# A helical minibinder against FliW

The starting design was a 77-residue minibinder that rested its first and third helices on the flagellar assembly factor FliW from Terrilactibacillus.

Target sequence: MKIETKYFGEQTIDENEIISFPQGIPGFLEEKAFILQPFGEAFFVLQSIQHANIAFVLTSPFFYYRDYEIDLPNPLVEQLEIKDAKDAGVFVIVHIHDPFKDSTVNLKAPIIINQREQLGKQYIINDTKYSTKQRLEPLKAGGVK

Starting binder: ELSRRERLAEAAIYRAFGRLMLRALRGRPPSEAQRRYEEAERRFLERVKDDEGFDEAEREFEEAFEEFLREFLRRFR

Modelled complex:
Amino acid sequence: MKIETKYFGEQTIDENEIISFPQGIPGFLEEKAFILQPFGEAFFVLQSIQHANIAFVLTSPFFYYRDYEIDLPNPLVEQLEIKDAKDAGVFVIVHIHDPFKDSTVNLKAPIIINQREQLGKQYIINDTKYSTKQRLEPLKAGGVK
Amino acid sequence: ELSRRERLAEAAIYRAFGRLMLRALRGRPPSEAQRRYEEAERRFLERVKDDEGFDEAEREFEEAFEEFLREFLRRFR
Repeated sequence: MKIETKYFGEQTIDENEIISFPQGIPGFLEEKAFILQPFGEAFFVLQSIQHANIAFVLTSPFFYYRDYEIDLPNPLVEQLEIKDAKDAGVFVIVHIHDPFKDSTVNLKAPIIINQREQLGKQYIINDTKYSTKQRLEPLKAGGVK
Repeated sequence: ELSRRERLAEAAIYRAFGRLMLRALRGRPPSEAQRRYEEAERRFLERVKDDEGFDEAEREFEEAFEEFLREFLRRFR
């Protein structure tokens, strides 16, 4: 099938690439179907199937934040049909700023995708240690800061 | 204050996003900002082992990246 995308124009996709978000995404509750497009080694775009202008830049938090941990509550594990740790792809939304060094990631609300079952949900962490506007920075050597 | 390794890791993040920007603008004649970014990236990568040239190449890469980023953000608001 062919879809229009925010950044890459018309794209031909396989229906097996479509990830269902049965609950939508906070702020976009009517968006229930996305594809995940990898770009470079660190960035992805989560693109709405239905609306070209609805897309989210994502990254993997574990490359940047060594101590980043999430516990998936049982209802979430069941909703996403997660049966194995490898079923849980973890991504965070990147808010790109000018200048780029001011860009942030939302560590408090990761997007969890089971790529085997093609199910996704944005999960809000109840723990207060994570910021919604964490600076996008590489891991620092030595001081582990 | 950042080590060479930390500066290279930071640049890799910039470069990863640069690939997204280049892909988004594919199929168009390259702008001046895009050409400057690609040249600065190439020069930066040539200088990663150069103690004297690294700082200047890094600065030029980051400046060219930010100019290209502003074009990207204007295009895809």

Along helix 1, the binder's I13, F17 and L20 lay on a largely aromatic surface that included the target's F8, F39, F43, Y64 and F100. Helix 3 followed the target loop from I96 to F100, where the binder's R70 formed a salt bridge with D98, and continued toward the target's Y7.

All the structures and changes in binding described here came from computation, and none from experiment. Each mutant was compared with its parent, the best design up to that point.

## Helix 1 and the binder's N-terminus

The first mutant carried A16S, and it was a better predicted binder than the starting design. The alanine had simply leaned on the target's F43. Serine packed against A42 and made hydrogen bonds to the target backbone at F39, A42 and F43. A small hydroxyl probably suited this spot because it could reach backbone polar groups while adding little bulk. This mutant became the parent.

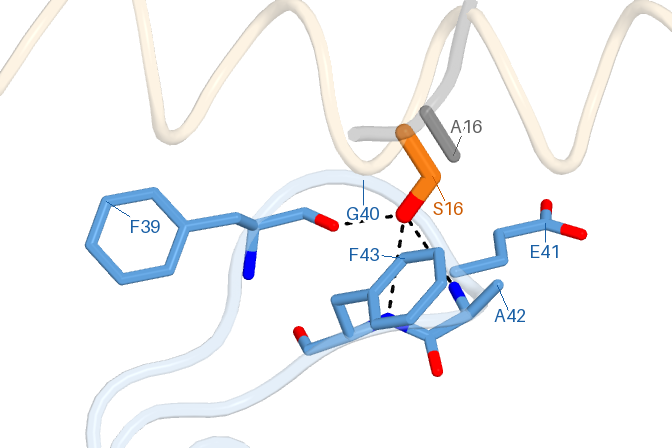
A16S beside target residues F39 to F43, with the old side chain in gray, the new one in orange and the target's residues in blue. Throughout, dashed lines are the polar contacts of just the one model drawn; the text follows the consensus of the predictions, so the two can differ.

With I13V, the mutant was no better or poorer a predicted binder. Isoleucine had touched the target's F43, Y64 and P138. The shorter valine kept both aromatic partners and traded P138 for A42, so either branched hydrophobic residue appeared to serve. The parent kept I13.

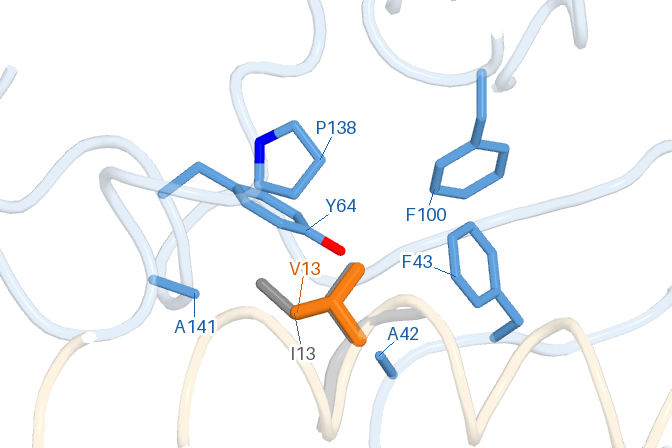
I13V among the target's A42, F43, Y64, F100, P138 and A141.

L20T gave a far poorer predicted binder and was dropped. Leucine had spanned the target's F8, F39 and V45. Threonine reached only F39, hydrogen-bonding to its backbone, while the binder's S16 lost its own bond there. A short polar side chain likely left this greasy pocket underfilled, and the new hydrogen bond did not compensate.

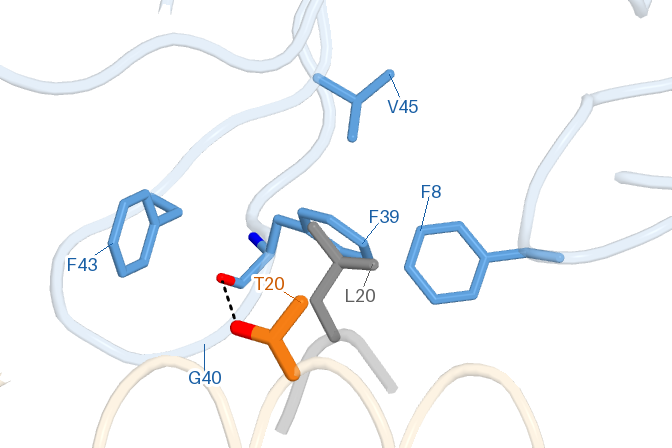
L20T with the target's F8, F39, G40, F43 and V45.

Next came L2A, an equally good predicted binder that did not replace the parent. In the binder's N-terminal loop, leucine had rested on the target's K140, whereas alanine found no steady partner. That peripheral contact seemed to be worth little.

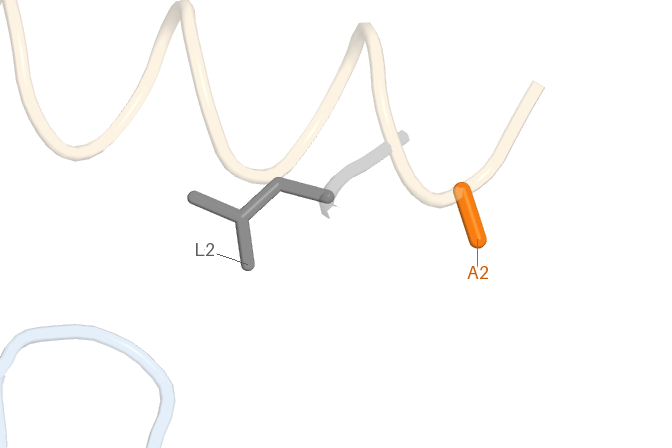
L2A, with the old binder laid onto the new pose and no target residue near enough to draw.

The swap A9S also left predicted binding about where it was. Alanine had no lasting target contact in the parent, and serine only grazed the target's L139. With no hydrogen bond to the target, the hydroxyl apparently had little to offer, and A9 stayed.

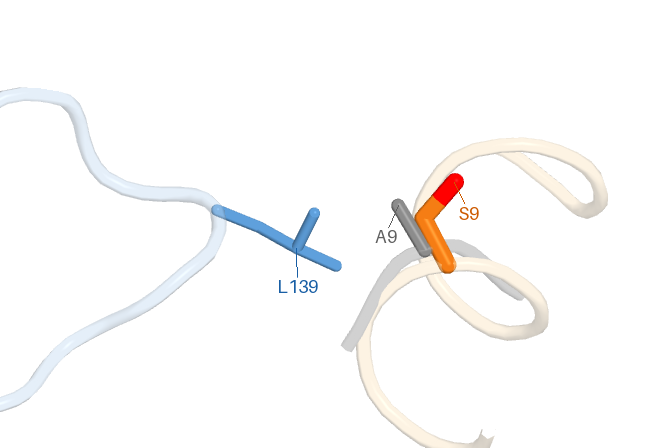
A9S near the target's L139.

## Around the target's F8 and F39

A triple mutant combined A9H, L20I and L73Y, and it was a much poorer predicted binder. Histidine 9 gained a hydrogen bond to the backbone of the target's F63, and isoleucine 20 kept the same partners as leucine. On helix 3, however, L73 had packed on the target's I96 and D98, and tyrosine held neither. That loss was a plausible cause, although the three swaps could not be separated here. None was kept.

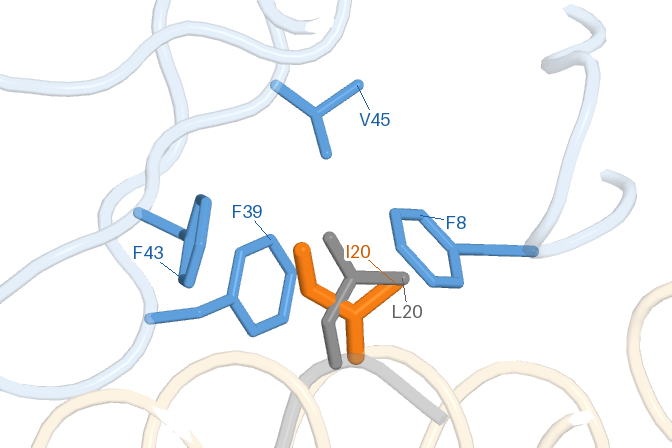
The L20I swap of this mutant, with the target's F8, F39, F43 and V45.

E10P, L20V and A24F together produced a far poorer predicted binder, which was discarded. The complex could not be modelled with confidence, so there were no new contacts to read. In the parent, E10 had formed a salt bridge with the target's K140, L20 had filled its pocket, and A24 had sat against the target's Y7 and F8. Proline can disrupt a helix, valine is shorter than leucine, and phenylalanine needs much more room than alanine. Any of these might have contributed.

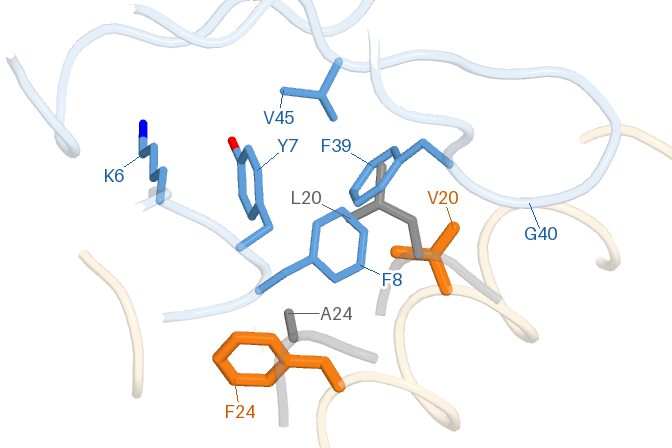
L20V and A24F with the target's K6, Y7, F8, F39, G40 and V45.

The combination of R19E, L25F and E66D made a better predicted binder and became the new parent. Arginine 19 had packed on the target's G40, and glutamate hydrogen-bonded to that residue's backbone. Position 25 had no steady target contact before or after. On helix 3, aspartate 66 behaved as glutamate had, touching the target's P99 and bonding to the backbone of F100 while staying near the like-charged D98.

Elsewhere, the binder's F17 gained the target's V57 and its L69 gained I96, although its L73 lost D98. The binder's S16 exchanged its bonds to F39 and F43 for one to the backbone of E41. The improvement could not be assigned to any one swap.

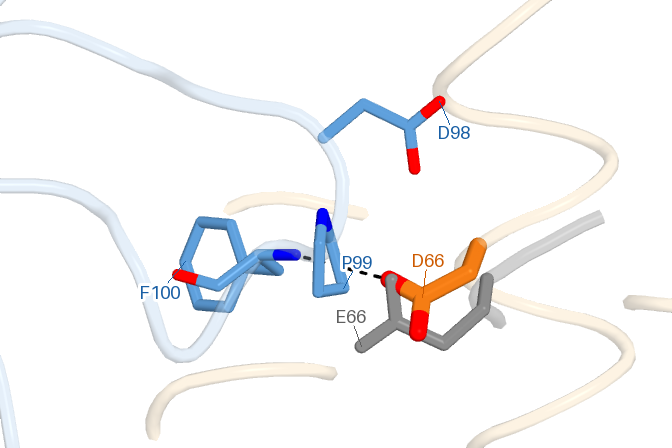
The E66D swap beside the target's D98, P99 and F100.

On this parent, L20Y was a poorer predicted binder and was set aside. Tyrosine kept leucine's partners and also reached the target's Y7 and V57. But its neighbours lost contacts: S16 with the target's A42, F17 with V57, and E19 with the G40 backbone. The larger ring may have crowded the pocket and nudged the helix out of place.

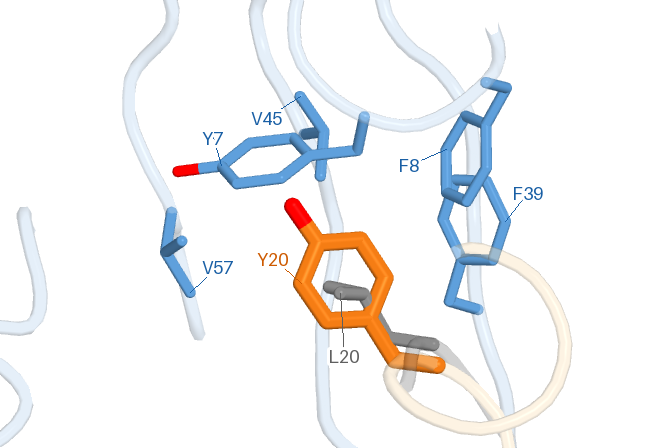
L20Y among the target's Y7, F8, F39, V45 and V57.

E19A yielded a comparable predicted binder, so the parent stood. The hydrogen bond to the target's G40 disappeared, and alanine merely brushed F39 and G40. Meanwhile, S16 recovered its bonds to the backbone at F39 and F43. The glutamate's bond thus looked dispensable, perhaps because the serine made up for it.

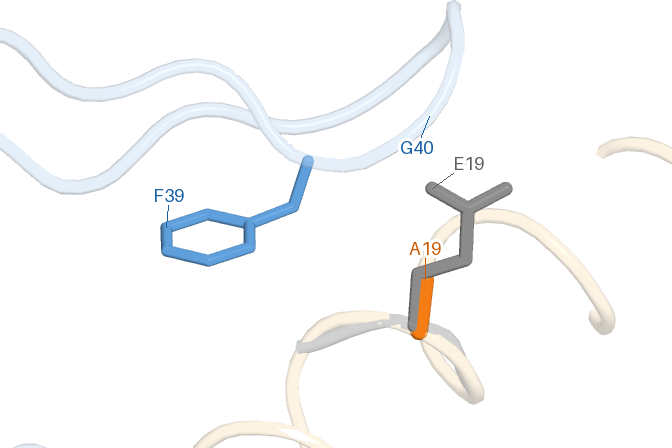
E19A next to the target's F39 and G40.

Tried alone, L20I was about as good a predicted binder as the parent, which kept its leucine. Isoleucine covered the same F8, F39 and V45 on the target, consistent with a pocket that suited a medium-sized aliphatic side chain. Although the parent had changed, this suggested that A9H or L73Y had been the trouble in the earlier triple mutant.

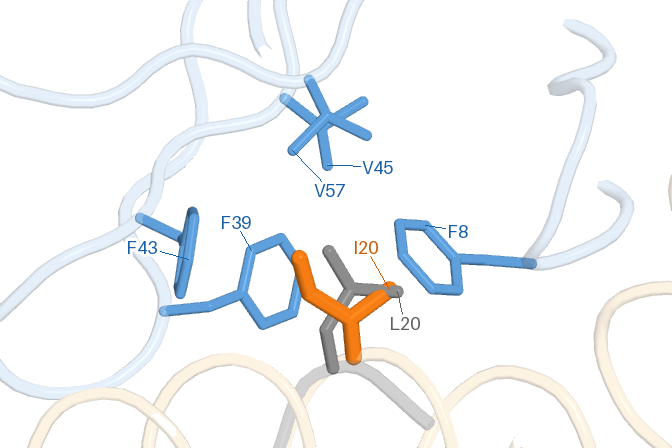
L20I with the target's F8, F39, F43, V45 and V57.

Putting A12I, E19A and L20I together again made no real difference to predicted binding. Position 12, previously without a steady partner, now touched the target's E41. Alanine 19 rested on F39 in place of the bond to G40, and isoleucine 20 preserved the pocket contacts. The binder's R23 lost a hydrogen bond to the target's Q11. These small changes may have offset one another, and none was carried forward.

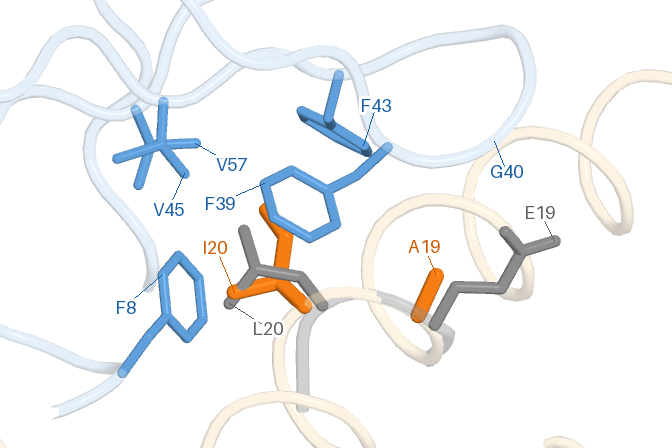
L20I and E19A with the target's F8, F39, G40, F43, V45 and V57.

## Helix 3 and the edges of the interface

The mutant with L69E, F72W and F76L was a much poorer predicted binder and was not retained. Leucine 69 had packed on the target's I96 and F100. Glutamate still touched both and bonded to the F100 backbone, but it brought a negative charge close to D98. Tryptophan 72 kept phenylalanine's contact with the target's Y7 and added I96, while leucine 76 also stayed on Y7. A charge placed against hydrophobic residues and beside another acid was a likely liability, though it was not tested alone.

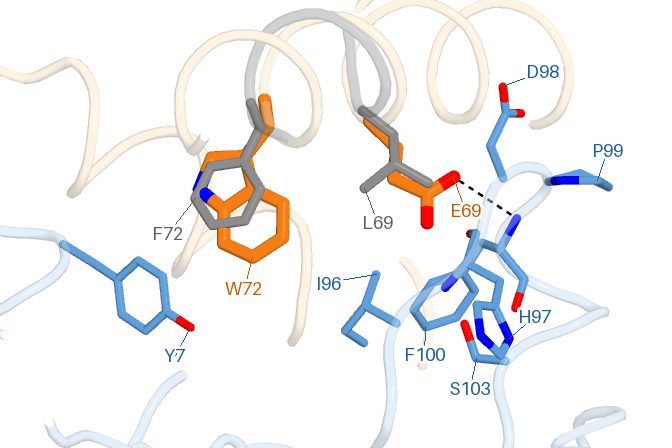
L69E and F72W with the target's Y7, I96 to F100, and S103.

E19D, L69M and F76L also gave a poorer predicted binder, leaving the parent in place. Aspartate 19 lost the hydrogen bond to the target's G40 and scarcely reached it. Methionine 69 moved off I96 to lie on D98, P99 and F100, and leucine 76 again stayed on Y7. Since alanine had been tolerated at 19, suspicion fell more on the lost I96 packing or the missing ring at 76, without settling which mattered.

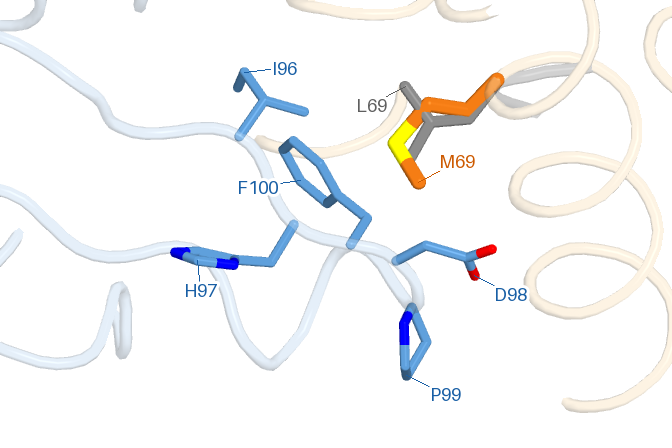
The L69M swap along the target loop from I96 to F100.

At the binder's C-terminus, R77Q left the mutant on a par with the parent as a predicted binder. Arginine had only skimmed the target's K6, and glutamine only skimmed I96. Neither seemed engaged enough to matter, and R77 remained.

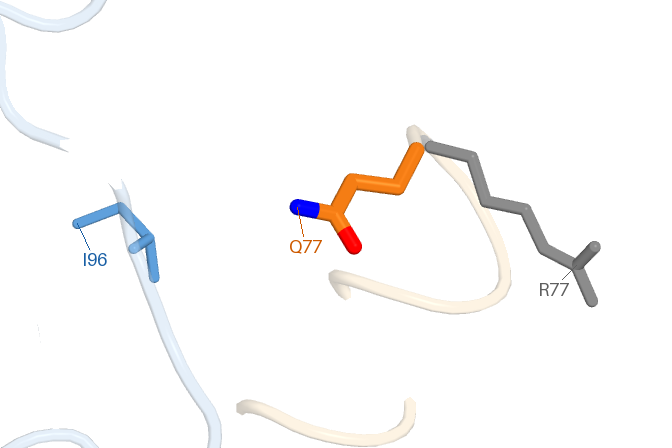
R77Q near the target's I96.

Back on helix 1, A12I by itself was neither a better nor a poorer predicted binder. Isoleucine reached the target's E41, where alanine had made no steady contact, and R23 again lost its bond to the target's Q11. Hydrophobic bulk against an acidic loop residue apparently brought no net benefit, so the swap was not adopted.

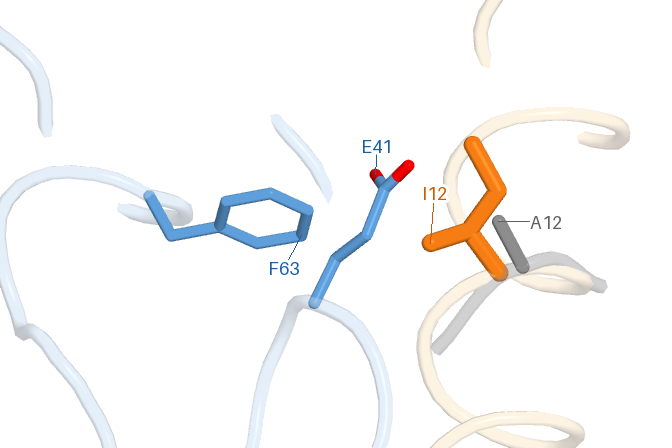
A12I with the target's E41 and F63.

## The whole interface

The best design carried A16S, R19E, L25F and E66D. It was a better predicted binder than the starting design, and its interface was modelled with confidence.

Final binder: ELSRRERLAEAAIYRSFGELMLRAFRGRPPSEAQRRYEEAERRFLERVKDDEGFDEAEREFEEAFDEFLREFLRRFR

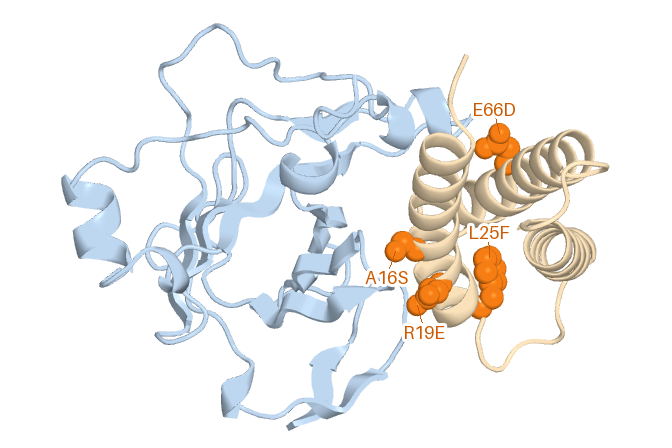
The final complex, with the target in pale blue, the binder in pale orange and the side chains that differ from the start as orange spheres.

On helix 1, the predictions favored a hydrophobic ridge at binder positions 13, 17 and 20. Isoleucine or valine served at 13, and F17, never varied, lay across the target's F43, V57, I96 and F100. Position 20 called for leucine or isoleucine against the target's F8, F39 and V45, and both threonine and tyrosine fared worse. Beside this ridge, serine at 16, bonding to the target backbone around E41 and A42, was the only swap shown to improve predicted binding on its own. The swaps tried singly at 2, 9, 12, 19 and 77 changed little.

On helix 3, the evidence came from combined swaps and was less certain. The predictions favored keeping L69 and L73 against the target's I96, and F72 and F76 against its Y7. The best design also retained the salt bridge from R70 to the target's D98 and an acidic residue at 66 bonded to the F100 backbone. They argued most clearly against a short polar or bulky aromatic residue at 20, and more tentatively against proline within helix 1, large rings at 24 or 73, and an acid at 69 beside the target's D98.